Engineer: A helix-borne phenylalanine stands out at this site on phosphoglycerate mutase-like protein 1, from flowering plants.

The target is: MDGTSGSSLYPLHRCKTIHLVRHAQGIHNVEGEKNYKVYMSPEYFDAHLTPLGWEQVDNLRKHVRTSGLLKKIDLVISSPLLRTLQTAVGVFGGDGYSDNKMDALPLMVANAGNSGRSAISSLNSPPIMAVELCREHLGVHPCDKRRSISDYQFLFPAVDFSAIESDEDVLWKADVRETKEELVARGLNFFNWLALK

The starting nanobody is: QVQLQESGGGLVQAGGSLRLSCAASGNISGIKLMGWYRQAPGKEREFVAGIKDSSTLYADSVKGRFTISRDNAKNTVYLQMNSLKPEDTAVYYCAARRLRSGLGYWGQGTQVTVSS

Modelled complex:
Amino acid sequence: MDGTSGSSLYPLHRCKTIHLVRHAQGIHNVEGEKNYKVYMSPEYFDAHLTPLGWEQVDNLRKHVRTSGLLKKIDLVISSPLLRTLQTAVGVFGGDGYSDNKMDALPLMVANAGNSGRSAISSLNSPPIMAVELCREHLGVHPCDKRRSISDYQFLFPAVDFSAIESDEDVLWKADVRETKEELVARGLNFFNWLALK
Amino acid sequence: QVQLQESGGGLVQAGGSLRLSCAASGNISGIKLMGWYRQAPGKEREFVAGIKDSSTLYADSVKGRFTISRDNAKNTVYLQMNSLKPEDTAVYYCAARRLRSGLGYWGQGTQVTVSS
């Protein structure tokens, strides 16, 4: 579909630029493509990234750095799921890890989520914040249910979880799928929240 | 300010056991998360075990061998390490933080050395 770019209604200094990134391949994506009933399986609760998923992360990380985009990012916002956190810290996280006891906390500890990955530094990284409002379609599917924030804090110590009110997932319901109307309302709340940031 | 003091490290033969302790003192109000991390020479610090209330989380490499527990009356967290392997050789750090807070506290670390 062709679109026509129109004039901005606002000066650029009053506008925000949003870059959208989907999480890399998770284990639920691989098995779900083979058998749709996998998305209903509790064994794929809060699925982690595949090795291919980490390759996708590594490729985007290179692009963001070589294009100069990383230096233009003021804030990274992630939904609070293992796969989205792994993607966010992998793409936008810093280099190296210092042994100093006074070190900044890492964005991800080594082998977090059985990743086989090195720790990811918070140094020279934009701030990374987890926000409930930008989560995927809620309810019924175990892969869309999150773990406790305390579990994520052990694995992603430098990610900012202060915007999340409840330790446990109170938004996901086993017997009720979020309606399209509810999803649209939540999306609008997310954009309103962004405008205030 | 929160102070964390580890104890119980040492030298042990493979297959042996050690019990680490971490006592928290100072302004401990609201400290909900406590856990253990470790760092082997030339390696990065990795998560070992964590506890919030009665809920626990373990790294896969230590599941079934290590047990974390907490005595709230003593503000002390314990790591019982059984069936130790040379790969478990590291400095073990106690960590504590408030739920959803960005500010965390670390102990000085205690050396665990597992000989073959």

Analyst: That is target F154, numbering each chain sequentially rather than by an antibody scheme. All structures and outcomes here are computed, with no experimental test behind them. Each mutant is compared with the baseline, the best binder so far.

Engineer: Does G104M, in the binder's CDR3, increase binding, decrease it or leave it unchanged?

Analyst: Predicted binding increases greatly. Glycine only grazes target L105, whereas methionine rests against it, probably burying more hydrophobic surface. This becomes the baseline.

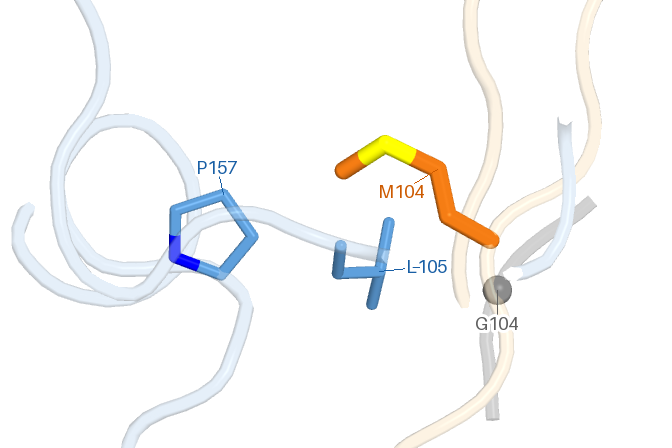
G104M near target L105 and P157, with the old side chain gray, the new orange and target residues blue. Throughout, dashed lines are the polar contacts of just the one model drawn; the description keeps to bonds found in a majority of the models.

Engineer: How do L57Y in CDR2, plus R97M and R100Y in CDR3, change engagement?

Analyst: They strengthen predicted engagement, and all are kept, though none earns individual credit. Binder Y57 adds a hydrogen bond to target S148. M97 replaces arginine's bonds to the target backbone with packing against Q153 and F154. Y100 gains target I149 and bonds to the backbone of D167 instead of I164.

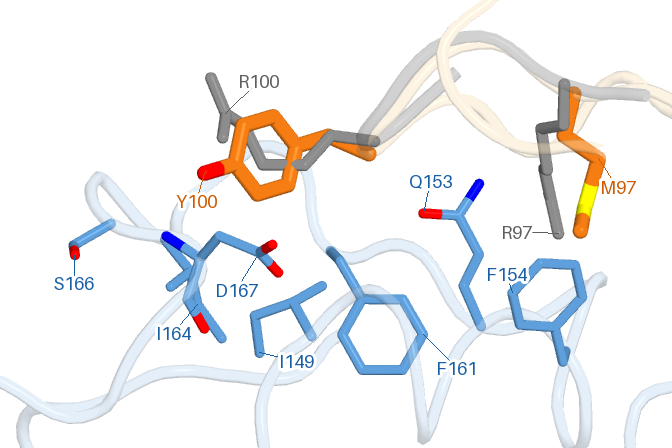
R100Y and R97M near target I149, Q153, F154, F161 and D167.

Engineer: Does G102P, in CDR3, favour binding?

Analyst: It makes little predicted difference. Proline meets target A158, where glycine skims L105 and P157. The baseline stays.

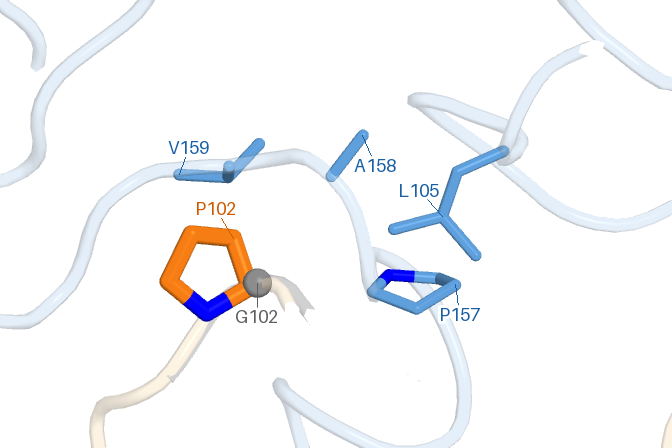
G102P near target L105, P157 and A158.

Engineer: Are Y57L, Y100G and G102P together an improvement or a regression?

Analyst: Neither; predicted binding is on par, so the baseline stands. Leucine loses the bond to target S148, and glycine gives up tyrosine's packing. However, glycine bonds backbone to backbone with target F161 and S162, and proline meets A158 and D160, perhaps compensating.

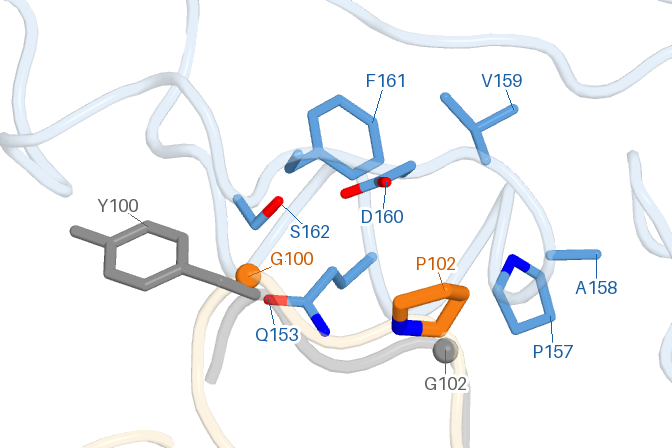
Y100G and G102P near target A158, D160, F161 and S162.

Engineer: Is combining R98L, Y100L, S101A and G102L in CDR3 neutral?

Analyst: No, it is predicted to be very detrimental. The binder shifts, and its positions 98, 100 and 101 all lose their backbone bonds to target Q153. Leucine at 102 reaches target D160, apparently a poor exchange.

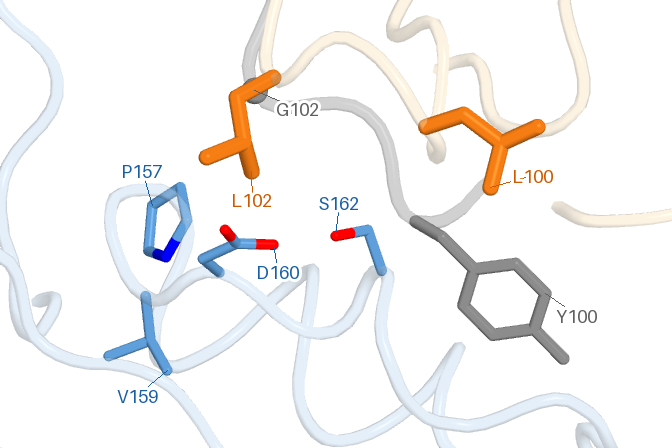
Y100L and G102L near target D160 and S162, with the old binder laid onto the new pose.

Engineer: How would you classify L33F in CDR1 with I51V, Y57F and Y100N?

Analyst: A large predicted decrease, with no reliable placement of the binder. In the baseline, its L33 and Y57 press against target F154, I51 brushes it, and Y100 lies on I149 and F161. No single cause can be identified.

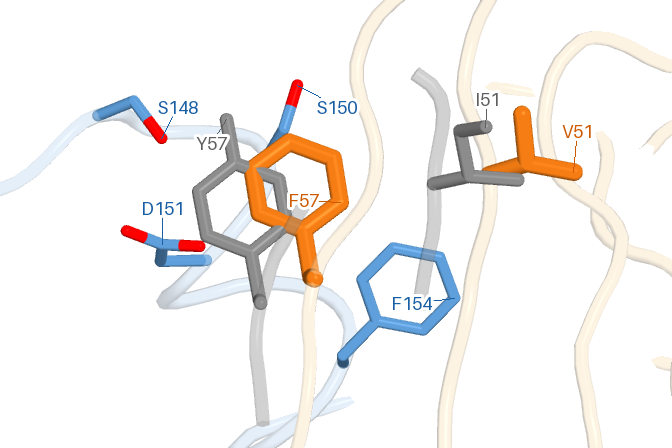
Y57F and I51V near target S148, D151 and F154.

Engineer: What does L99N, in CDR3, do to engagement?

Analyst: It weakens it sharply in the prediction. Leucine sits against target S150, while asparagine hardly reaches Q153, and binder S101 loses its backbone bond to Q153. Leucine's nonpolar bulk may help seat the loop.

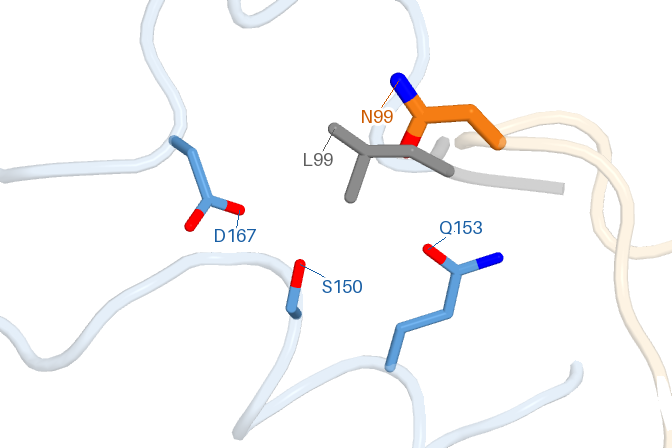
L99N near target S150, Q153 and D167.

Engineer: Do Y57L, L99N and Y100G favour binding or disfavour it?

Analyst: They are predicted to disfavour it. Asparagine again loses target S150, and leucine at 57 loses S148. Glycine replaces tyrosine's packing with a backbone bond to target F161, but lacks the earlier link to S162.

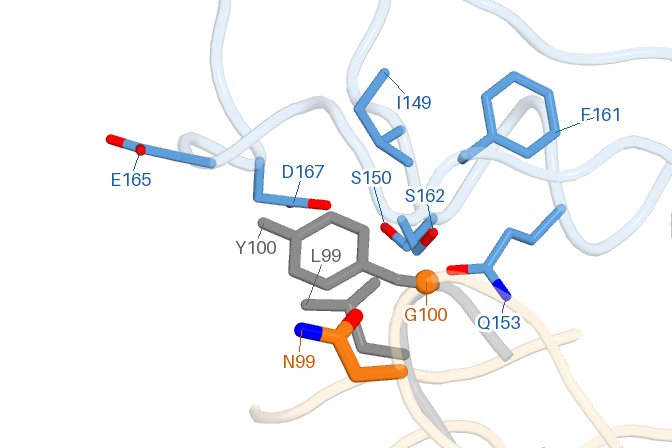
Y100G and L99N near target S150, Q153, F161 and S162.

Engineer: Is K52R in CDR2, with R98T and Y100M, a step forward or back?

Analyst: A predicted step back. Arginine keeps lysine's salt bridge to target D167 and adds a bond to S150. But threonine loses the backbone bond to target Q153, and methionine lacks tyrosine's F161 contact and D167 hydrogen bond. Those losses may outweigh the gain.

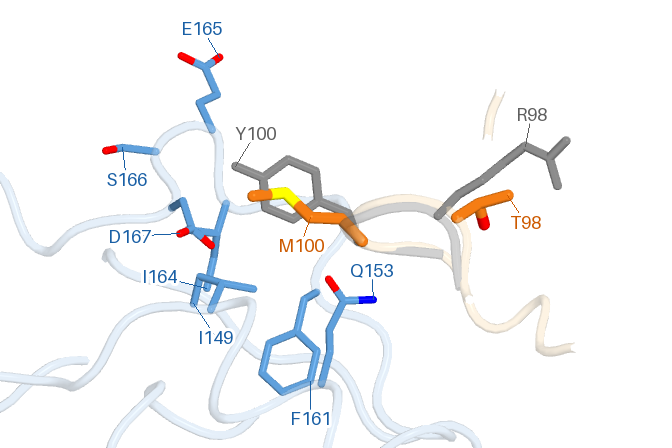
Y100M and R98T near target I149, Q153, F161 and D167.

Engineer: Are L33Q, G50D in CDR2, Y57F and M104I neutral together?

Analyst: No, predicted binding suffers badly, and no trustworthy pose emerges. Binder positions 33 and 50 adjoin target F154, whose ring may suit polar neighbours poorly. The changes at 57 and 104 could also contribute.

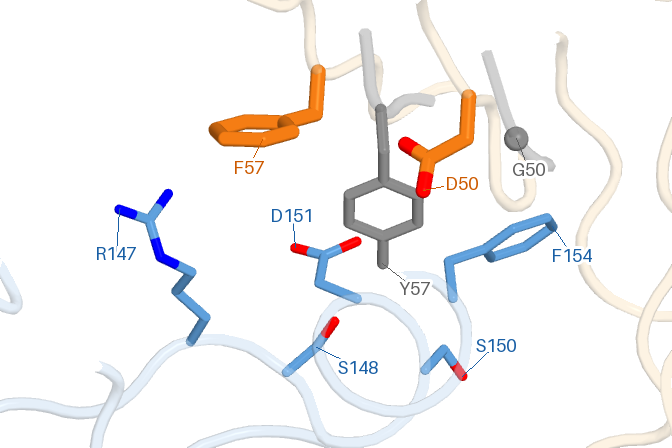
Y57F and G50D near target S148, D151 and F154.

Engineer: Does binding rise, fall or hold with K52R, Y57S and L99F?

Analyst: It is predicted to fall steeply. Arginine preserves the bridge to target D167, and serine bonds to D151 instead of S148. Phenylalanine sits on target Q153 rather than S150, while binder M97 and R98 lose their hold on Q153, suggesting the ring crowds the loop.

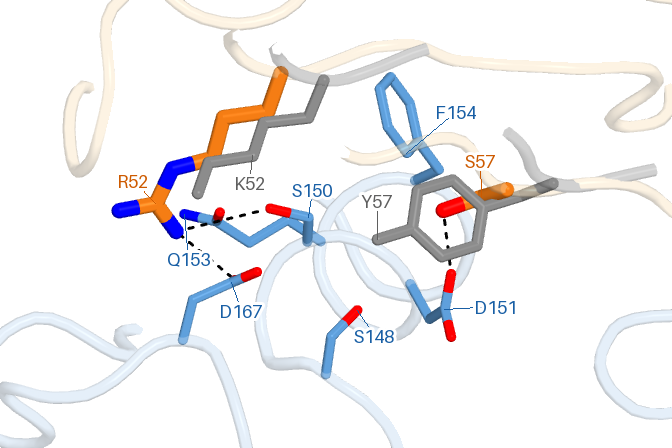
Y57S and K52R near target S148, D151, F154 and D167.

Engineer: How does L33D affect engagement?

Analyst: It greatly weakens predicted engagement, leaving no dependable pose. Leucine nestles against target S150, Q153 and F154. Aspartate would probably bury a charge there, giving up water with little in return.

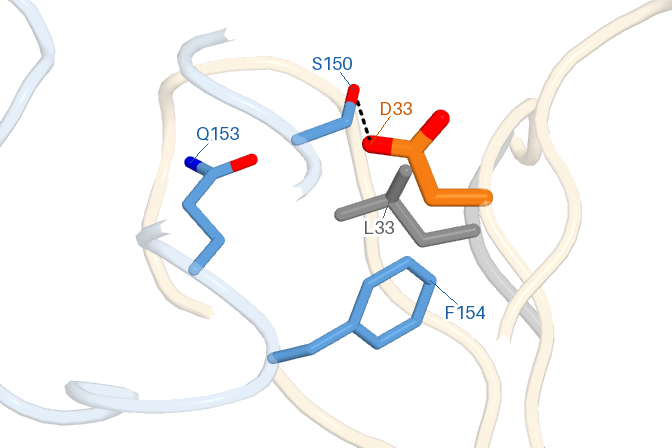
L33D near target S150, Q153 and F154.

Engineer: Does Y100L alone favour binding?

Analyst: It strongly disfavours it in the prediction. Leucine still meets target I149 and F161, but cannot make tyrosine's bond to the D167 backbone, and binder L99 loses target S150. Packing alone seems insufficient here.

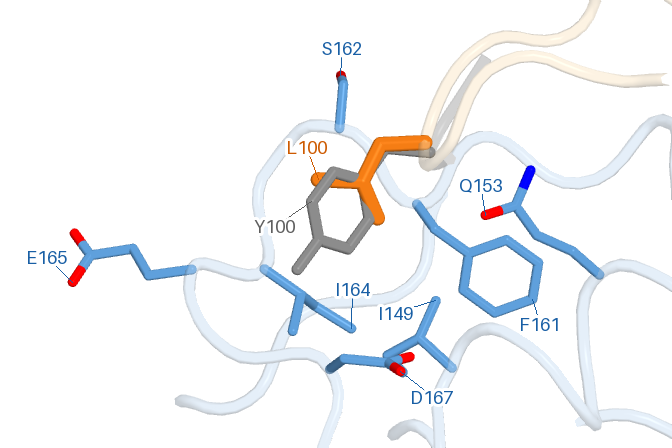
Y100L near target I149, F161 and D167.

Engineer: Are Y100G, S101Q, G102P and L103V, all in CDR3, an improvement or a regression?

Analyst: A predicted improvement, and the new baseline. Glycine trades tyrosine's packing for backbone bonds to target F161 and S162, and proline meets A158 and D160. Glutamine keeps serine's backbone bond to target Q153, while valine brushes L105 and P157, where leucine has no lasting contact. The glycine and proline also appear in an earlier tie, so the contacts don't fully explain the gain.

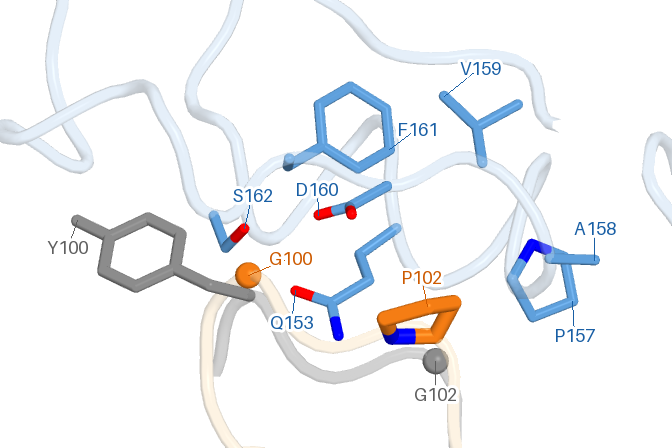
Y100G and G102P near target Q153, A158, D160, F161 and S162.

Engineer: Is the combination K52F, M97I, P102Y and V103W neutral?

Analyst: No, it is predicted to be highly detrimental, with the binder's position left uncertain. Phenylalanine cannot form lysine's salt bridge to target D167, isoleucine reshapes the side chain beside F154, and two large rings enter CDR3. Any could be responsible.

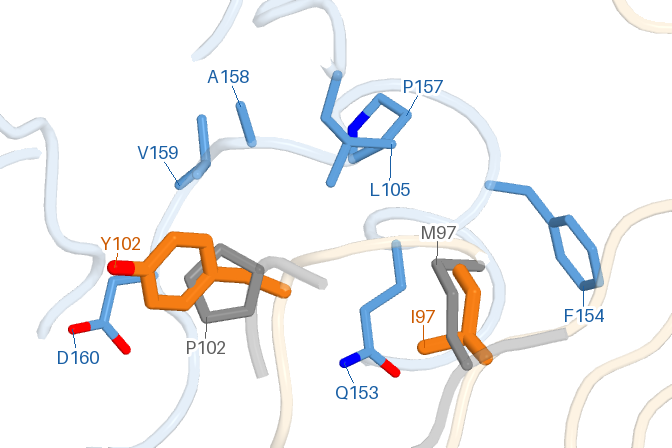
P102Y and M97I near target Q153, F154, A158 and D160.

Engineer: How would you classify P102Y alone?

Analyst: Predicted binding decreases. Tyrosine still meets target A158 and D160, but binder G100 loses its bond to target F161, and binder L99 leaves target I149. Proline's rigidity may support this version of the loop.

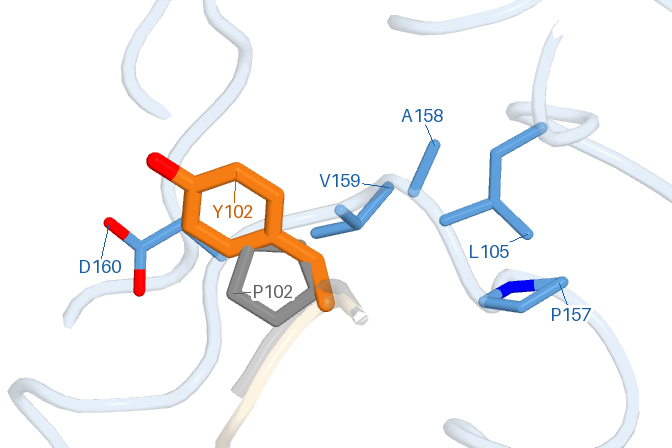
P102Y near target A158 and D160.

Engineer: How does Y57L alone change engagement?

Analyst: Predicted engagement is about the same, so tyrosine stays. Leucine gives up target S148 and S150 but keeps D151 and F154, suggesting the hydrogen bond is dispensable.

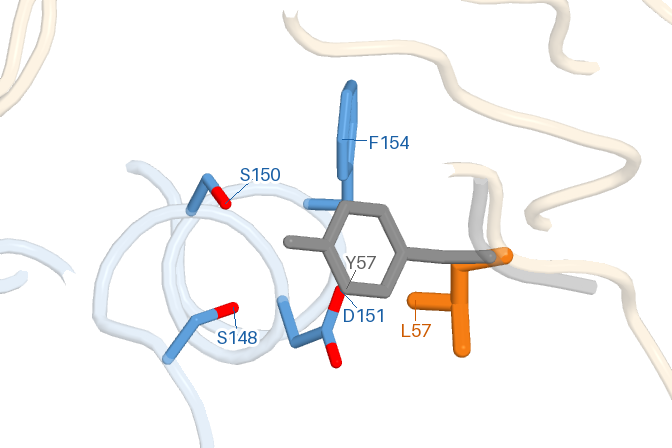
Y57L near target S148, S150, D151 and F154.

Engineer: Does Y57N favour binding or disfavour it?

Analyst: Neither, the prediction suggests, and the baseline holds. Of tyrosine's partners, asparagine keeps only target D151, so even this position's contact with F154 seems optional.

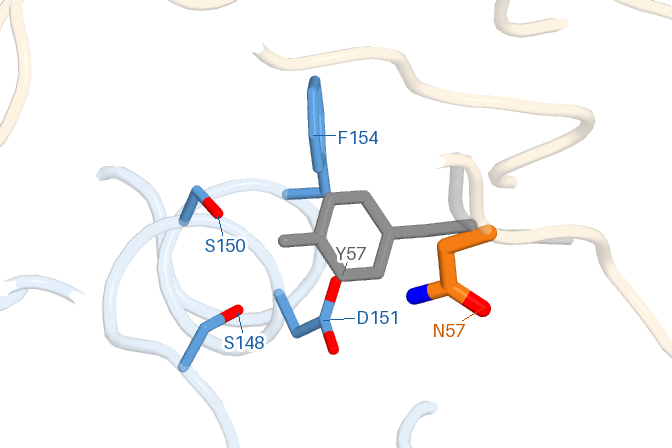
Y57N near target S148, S150, D151 and F154.

Engineer: Which design comes out best?

Analyst: The one carrying L57Y, R97M, R100G, S101Q, G102P, L103V and G104M. It has a confidently modelled interface and is predicted to bind far better than the start.

Its sequence is: QVQLQESGGGLVQAGGSLRLSCAASGNISGIKLMGWYRQAPGKEREFVAGIKDSSTYYADSVKGRFTISRDNAKNTVYLQMNSLKPEDTAVYYCAAMRLGQPVMYWGQGTQVTVSS

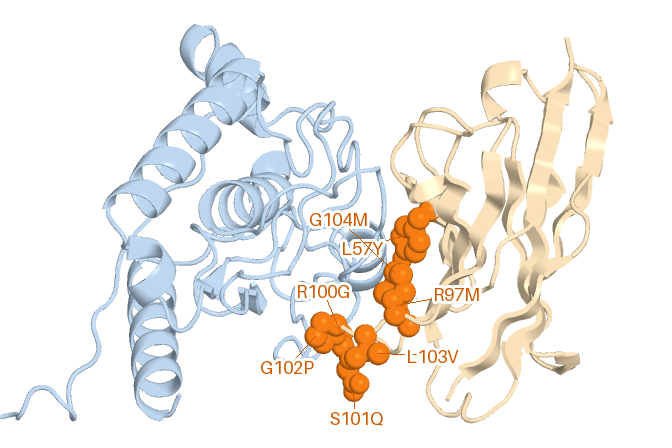
The final complex, target pale blue and binder pale orange, with side chains that differ from the start as orange spheres.

Engineer: What does this target want from a binder?

Analyst: The predictions favour hydrophobic cover around target F154, supplied by binder L33, Y37, F47 and M97, and methionine at binder 104 against target L105 and P157. Binder K52 pairs with target D167, though that bridge is never tested alone. Binder 57 tolerates tyrosine, leucine or asparagine.

They also favour a CDR3 whose backbone bonds to target Q153 from positions 98, 100 and 101, with leucine at 99. Binder 100 seems to need a hydrogen bond to the adjacent target loop, through tyrosine's side chain or through glycine's backbone with proline at 102.

On these predictions, avoid aspartate at binder 33, asparagine at 99, leucine at 100 and tyrosine at 102, and be wary of added bulk that disturbs the loop's backbone bonds.